# Tuning a nanobody against the ribonuclease P protein

The target is the ribonuclease P protein component of an uncultured Campylobacter species: MSTISDAFEFSELYKNANKWHCVGVIIFYLPCDEMKVAFVASKKVGKSVLRNRAKRLLRVVFSSLSDTLSVGKYAFVAKSDFKDLDYLTFKKNVIWGLKKLKCLDPCV

The starting binder is a nanobody (VHH) of 112 residues: EVQLVESGGGLVQAGGSLRLSCVASGITSSGDYAAWYRQPPGNERDWVATINPEFIAYADSVKGRFTVSRDNAKNTLYLQMNSLEPEDTATYYCWDQENDIWGQGTLVTVSS

Co-folded model of the target and the binder:
């Protein structure tokens, strides 16, 4: 699994990807023949400890689903309301968002 | 165009109850993916509750006191607020998650 780190790749992804607004996170998905991911937390999420926690939780949720995800580029952008969520609620929102983007099997 | 109109806000004493409504109108009527947020005076907009076909969830500060529900026949989202506290004073907004559309808000003031 590669990560998205190039500014051009991020710009292309944000411009062209399918997007779903969850509570706590925005999910971007661009179908393509590469499997890449980014976990983003802006200063709007809070202090660095909270931002790092958001990225860590996103990695855990993504890793648990990676075998069932469609090939493509993903960006998970934590929102300021991330602070309002416990882990289980956060995970439910992420899974539901991936289902809405049709990149996760509903029965998984 | 989808429009969301909140109603049911007002002035209430601490310990009281209110029921907020959010009516969706326009060409899009799915409305299955909705949430309530609130913005206390001078503060950021905070998440309150989410409802979708698979789950319902609440912010810790309102669990056990607030209940979100939906009447699909009326395209109306409800927020039943019980045991209100002065800290619940805020403008309450509904959010259509699918279309990323917000209502104009309804003010709730809870006096001690």
């Amino acid at each position: 699994m590669s990560t998205i780190s190039d500014a051009f790749e991020f710009s292309e992804l944000y411009k062209n990807a399918n997007k779903w607004h969850c509570v706590g996170v925005i999910i971007f998905y661009l179908p393509c023949d590469e499997m890449k991911v980014a976990f983003v937390a802006s200063k709007k999420v809070g202090k660095s400890v909270l931002r790092n926690r958001a990225k860590r939780l996103l990695r855990v949720v993504f890793s648990s689903l990676s075998d069932t995800l469609s090939v493509g580029k993903y960006a998970f952008v934590a929102k300021s309301d991330f602070k309002d969520l416990d882990y289980l609620t956060f995970k439910k929102n992420v899974i539901w968002g991936l289902k809405k983007l049709k990149c996760l099997d509903p029965c998984v | 165009e989808v429009q969301l109109v909140e109603s049911g806000g007002g002035l209430v004493q601490a310990g009281g109850s209110l029921r907020l409504s959010c009516v969706a109108s326009g060409i899009t009527s799915s409305g299955d993916y909705a949430a309530w947020y609130r913005q206390p005076p001078g503060n950021e907009r905070d998440w309150v509750a989410t409802i979708n076909p698979e789950f319902i969830a609440y912010a810790d500060s309102v669990k056990g006191r607030f209940t979100v529900s939906r009447d699909n026949a009326k395209n109306t989202l409800y927020l039943q607020m019980n045991s209100l506290e002065p800290e619940d004073t805020a403008t309450y907004y509904c959010w259509d998650q699918e279309n990323d559309i917000w209502g104009q808000g309804t003010l709730v003031t809870v006096s001690s």

Residues are numbered sequentially along each chain, not by an antibody scheme. All structures and binding outcomes here are computed predictions, with nothing measured in the laboratory.

The site spans a target strand carrying W20, H21 and C22, the adjoining loop residue V23, and a helical face bearing K92, N93, W96, K99 and K100. The binder's CDR3 lies against the strand and its CDR2 against the helix, while its framework meets target D81, K83, D84 and L85. Each trial applies one or more swaps to the incumbent, the best design so far.

## Trial 1: E54L

E54L decreases predicted affinity. In CDR2, E54 rests on target W96 and forms a salt bridge with target K99. Leucine keeps the ring contact but cannot pair with lysine, which suggests that the charge matters.

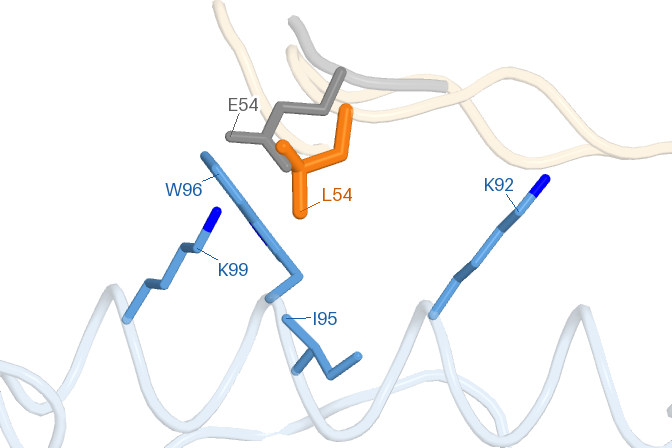
E54L near target W96 and K99, with the old side chain gray, the new one orange and target residues blue. Each close-up shows one of several predicted models, with close polar atoms joined by dashes; the text counts only contacts that most of the models share.

## Trial 2: E98W

E98W is predicted to be very harmful. Glutamate at this CDR3 position lies against target W20, whereas the tryptophan variant has no reliable docked structure. The large indole may be hard to accommodate.

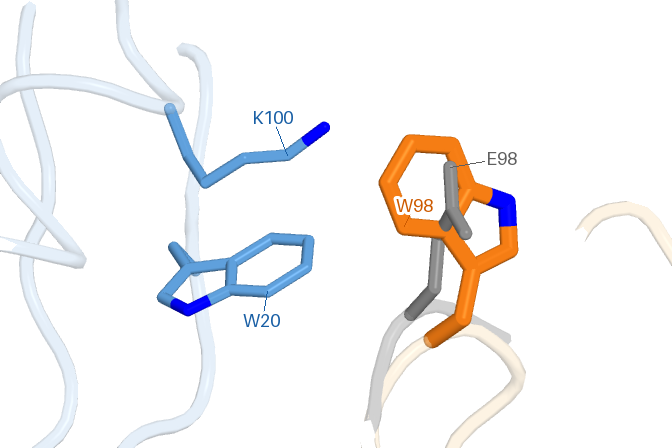
E98W with target W20 and K100.

## Trial 3: Y33R/N52V/E98Y

Y33R/N52V/E98Y is a poorer predicted binder. Y33 in CDR1 touches target W20, W96 and K100, and N52 in CDR2 touches target W96. In the variant's shifted pose, R33 and V52 only graze the surface, and Y98 sits on target W96 instead of W20. The framework also trades its bonds to target D81 and K83 for bonds to K79 and K44. No single swap can be blamed.

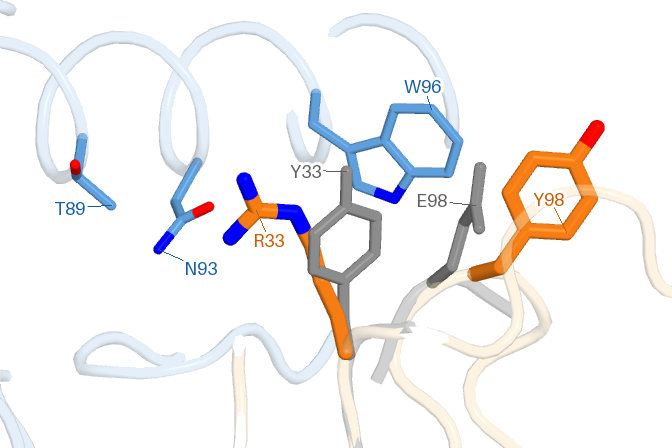
Y33R and E98Y with target T89, N93 and W96, the old binder laid onto the new pose.

## Trial 4: Y33N/N52M/Q97R

Predicted affinity falls sharply with Y33N/N52M/Q97R. Besides altering two neighbors of target W96, these swaps replace CDR3's Q97, which touches target W20 and hydrogen-bonds to the backbone of target H21. The variant cannot be placed with confidence, so the cause stays unresolved.

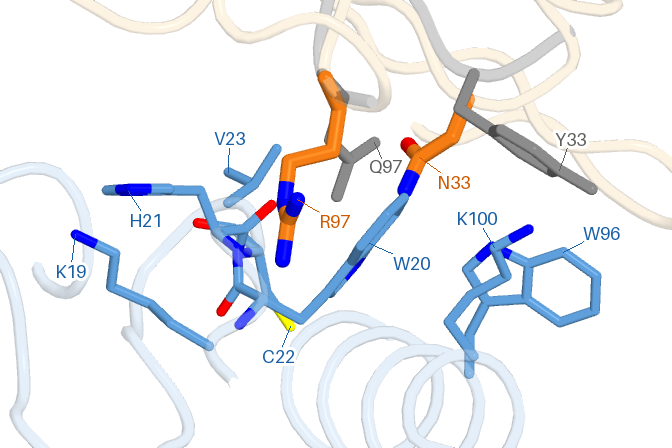
Q97R and Y33N near target W20, H21 and W96, the variant laid onto the earlier pose.

## Trial 5: T50K/E54P/F55M

T50K/E54P/F55M is predicted to be harmful. All three positions are in CDR2, where T50 brushes target V23, E54 pairs with target K99, and F55 lies on target K92 and N93. The variant docks differently: K50 skims target S70 and D105, and neither P54 nor M55 holds a lasting contact.

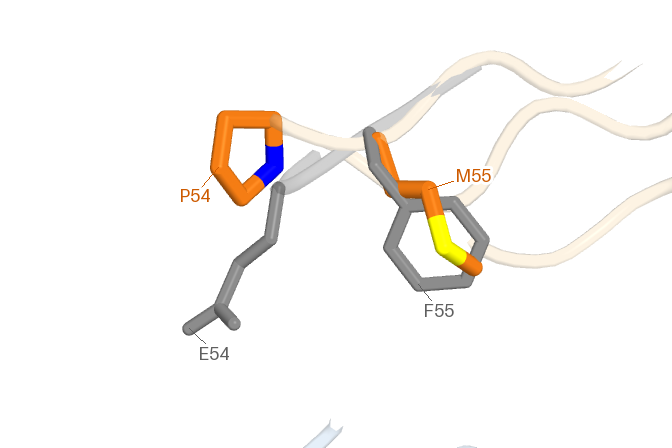
F55M and E54P, the old binder laid onto the new pose, with no target residue close enough to draw.

## Trial 6: F55Q

F55Q alone gives a much poorer predicted binder. Phenylalanine covers target K92 and N93, but with glutamine no dependable pose emerges. A flat, nonpolar ring probably suits the lysine's hydrocarbon stem better than a flexible amide does.

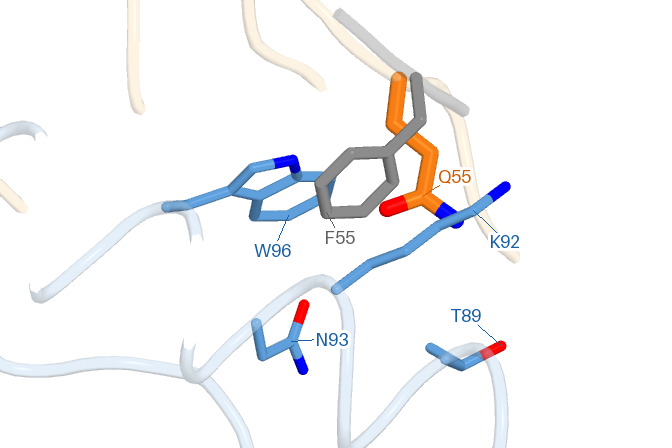
F55Q with target T89, K92, N93 and W96.

## Trial 7: Y33R/A57R/E98D

With Y33R/A57R/E98D, predicted affinity decreases steeply. The swaps replace the CDR1 tyrosine, enlarge a CDR2 alanine that grazes target T89, and shorten the acid on target W20. The docking is too uncertain to read, although two added arginines may be unwelcome near a lysine-rich helix.

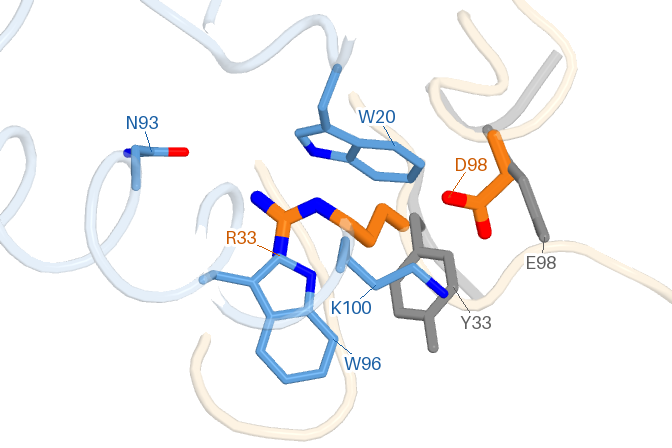
Y33R and E98D near target W20, W96 and K100, the variant laid onto the earlier pose.

## Trial 8: T50H

T50H is predicted to be harmless, but offers no clear gain. Histidine sits more fully on target V23 than threonine does and hydrogen-bonds to target N93, while binder P53 reaches target W96. Extra contacts evidently need not improve a prediction, and T50 stays.

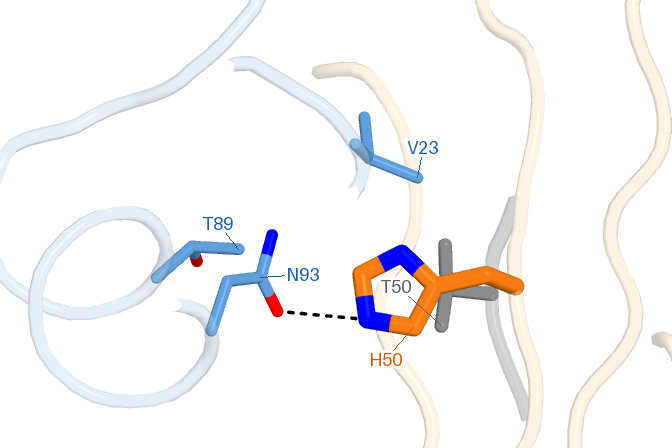
T50H with target V23, T89 and N93.

## Trial 9: E98I

E98I leaves predicted affinity about the same. Isoleucine lies on target W20 just as glutamate does, so the charge appears dispensable. Set beside E98W, this hints that size matters more here. The starting design remains the incumbent.

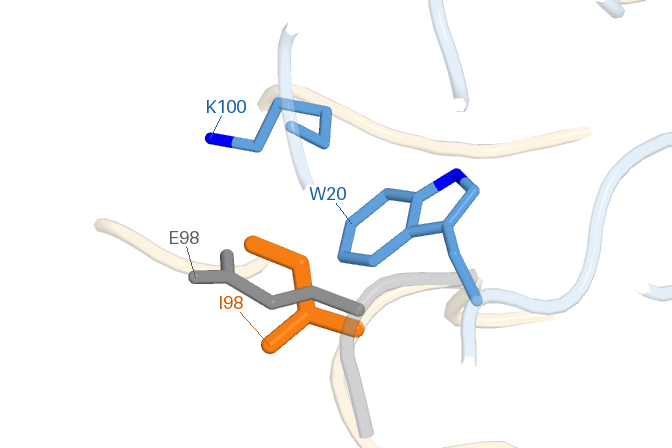
E98I with target W20 and K100.

## Trial 10: P53D

P53D greatly increases predicted affinity. The CDR2 proline has no persistent contact, whereas aspartate hydrogen-bonds to target W96 and forms a salt bridge with target K100. One short carboxylate can serve both an indole NH and a lysine, which plausibly explains the gain.

Elsewhere, E54 settles against target K99, binder W95 reaches target V23, and Q97 moves its side-chain packing from target W20 and H21 to W96. This variant becomes the incumbent.

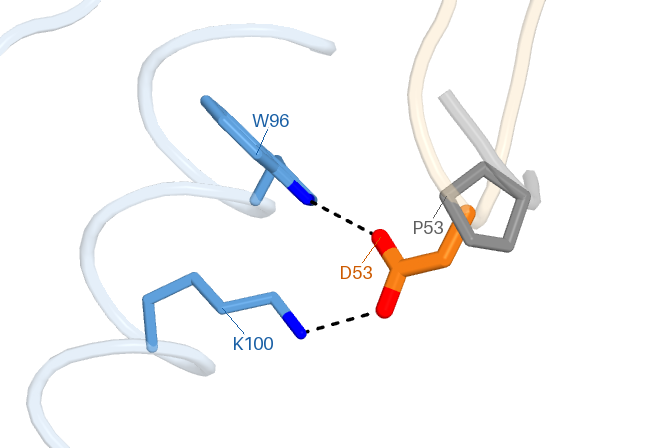
P53D with target W96 and K100.

## Trial 11: D100E

D100E yields a poorer predicted binder. The longer CDR3 acid keeps aspartate's contact with target H21 and adds a hydrogen bond to it, and Y33 gains bonds to target N93 and the V23 backbone. However, binder W95 leaves target V23 and E98 leaves target W20. Those losses may outweigh the new bonds.

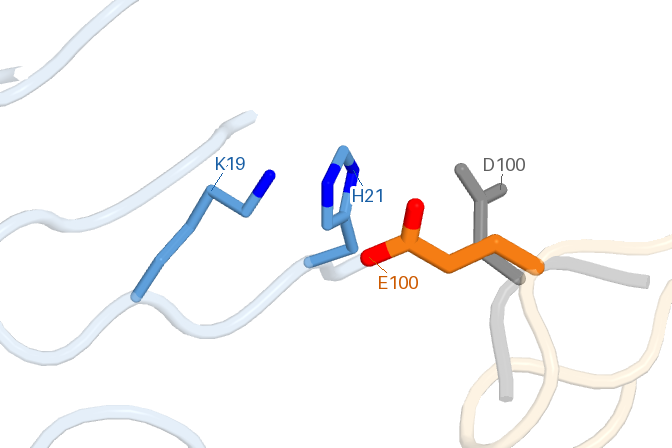
D100E with target K19 and H21.

## Trial 12: A35I/D53Y/D100N

A35I/D53Y/D100N sharply decreases predicted affinity. In CDR1, I35 meets target V23 more fully than alanine, and N100 stays on target H21. Y53, though, merely brushes target W96, losing both polar links made by D53, and framework W47 lets go of target D84. Removing D53 is the likeliest cause, but it is not isolated here.

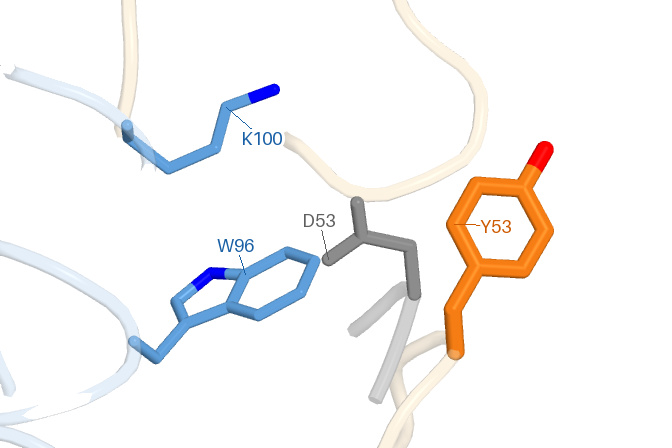
D53Y with target W96 and K100.

## Trial 13: Y33M/F55N/E98N

Predicted affinity decreases with Y33M/F55N/E98N. Methionine touches target C22, V23 and W96 but lacks the hydrogen bond that Y33 now makes to target K100. N55 only skims target K92, where the ring spans K92, N93 and W96, and N98 loses target W20. The result is consistent with F55Q, though the swaps cannot be separated.

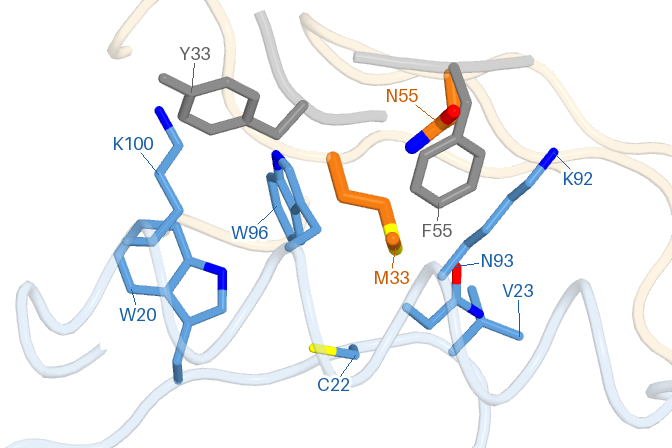
Y33M and F55N near target V23, K92, W96 and K100.

## Trial 14: S30N/Y33G/N99R

S30N/Y33G/N99R is predicted to be helpful. Position 30 in CDR1 and position 99 in CDR3 make no stable contact before or after. Glycine gives up tyrosine's contacts with target W20 and K100 and only grazes W96, while binder D100 gains a hydrogen bond to target H21.

These contacts do not readily explain the gain, and no one swap can claim it. All three join D53 in the new incumbent.

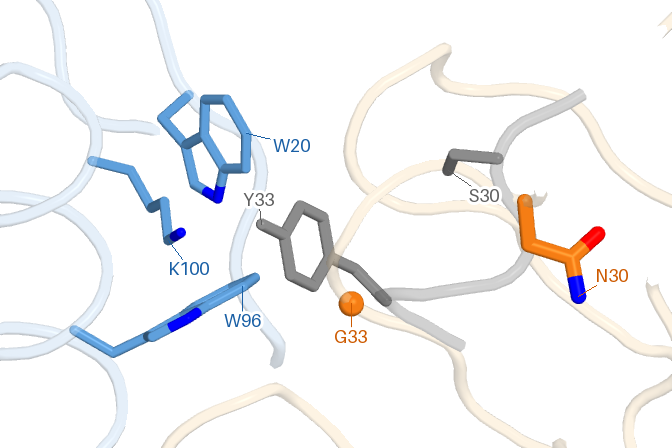
Y33G and S30N with target W20, W96 and K100.

## Trial 15: E54Y/F55E/E98L

E54Y/F55E/E98L is a far poorer predicted binder. Y54 spreads over target K92, I95 and W96 but forfeits the K99 salt bridge, and E55 retains only target K92 of the ring's partners. L98 stays on target W20, while D100 loses its hydrogen bond to target H21. Earlier single swaps make the CDR2 changes the likelier culprits.

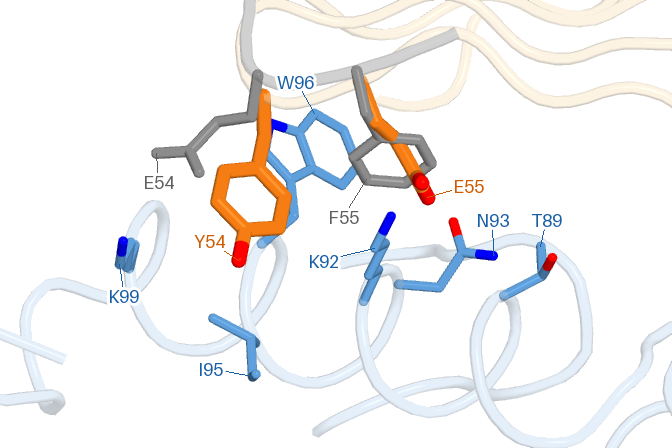
E54Y and F55E near target K92, I95, W96 and K99.

## Trial 16: N52V

N52V is predicted to be strongly harmful. Valine keeps asparagine's contact with target W96 and adds N93, and binder D32 and F55 gain contacts too. Yet framework D46 loses its salt bridge with target K83, and W47 its backbone hydrogen bond to target D84. The branched side chain may tilt the binder away from these anchors.

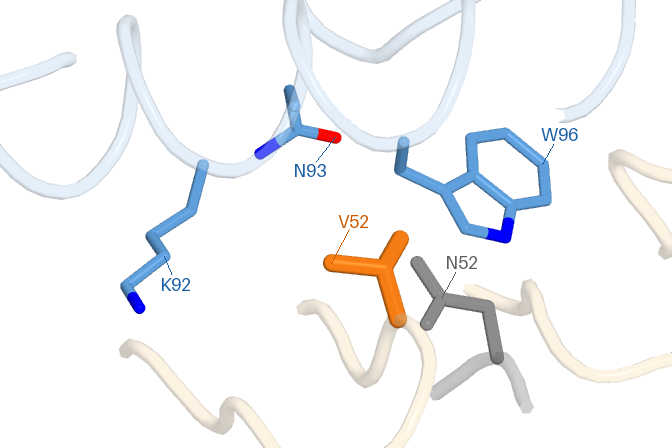
N52V with target K92, N93 and W96.

## Trial 17: A35F/T50R/A57G

A35F/T50R/A57G causes a large drop in predicted affinity. A35 and T50 both face target V23, and A57 grazes target T89. No trustworthy pose is found for the variant. Two bulky side chains may crowd the valine, though the glycine could also contribute.

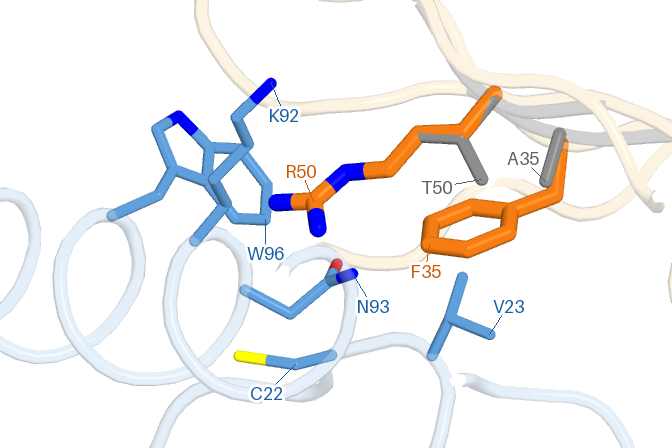
T50R and A35F near target C22, V23 and N93, the variant laid onto the earlier pose.

## The resulting design

The best design overall carries S30N/Y33G/P53D/N99R. It has a confidently modelled interface and is a much better predicted binder than the start.

Its sequence is: EVQLVESGGGLVQAGGSLRLSCVASGITSNGDGAAWYRQPPGNERDWVATINDEFIAYADSVKGRFTVSRDNAKNTLYLQMNSLEPEDTATYYCWDQERDIWGQGTLVTVSS

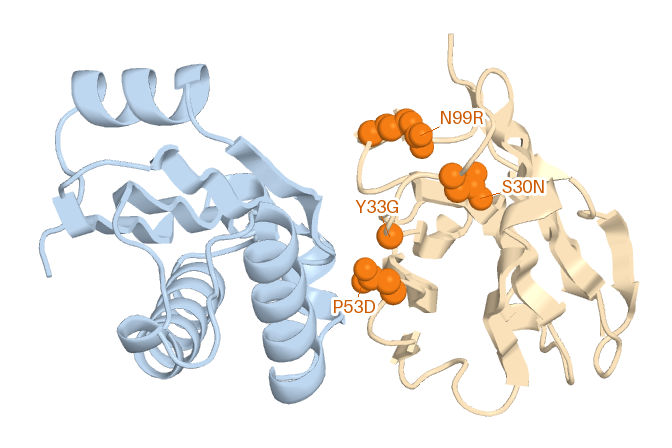
The final complex, target pale blue and binder pale orange, with side chains that differ from the start as orange spheres.

## What this target wants

The predictions favor acids facing the helix lysines. Binder D53 engages target W96 and K100, the clearest single gain, while E54 pairs with target K99 and D32 also bridges to target K100. Beside them, phenylalanine is preferred at binder position 55 and asparagine at 52. The tyrosine at 33 is dispensable, at least alongside N30 and R99.

Along the target strand, the models retain binder W95 on target H21 through V23, Q97 bonded to the H21 backbone, and the short D100 on H21. Binder position 98 accepts glutamate or isoleucine against target W20. Framework Y37, D46 and W47 hold target D81, K83 and D84, although none is swapped directly.

The predictions disfavor removing the CDR2 acids, placing a polar side chain at 55, valine at 52 or tryptophan at 98, and lengthening D100. New contacts that come at the cost of existing anchors tend to lower predicted affinity.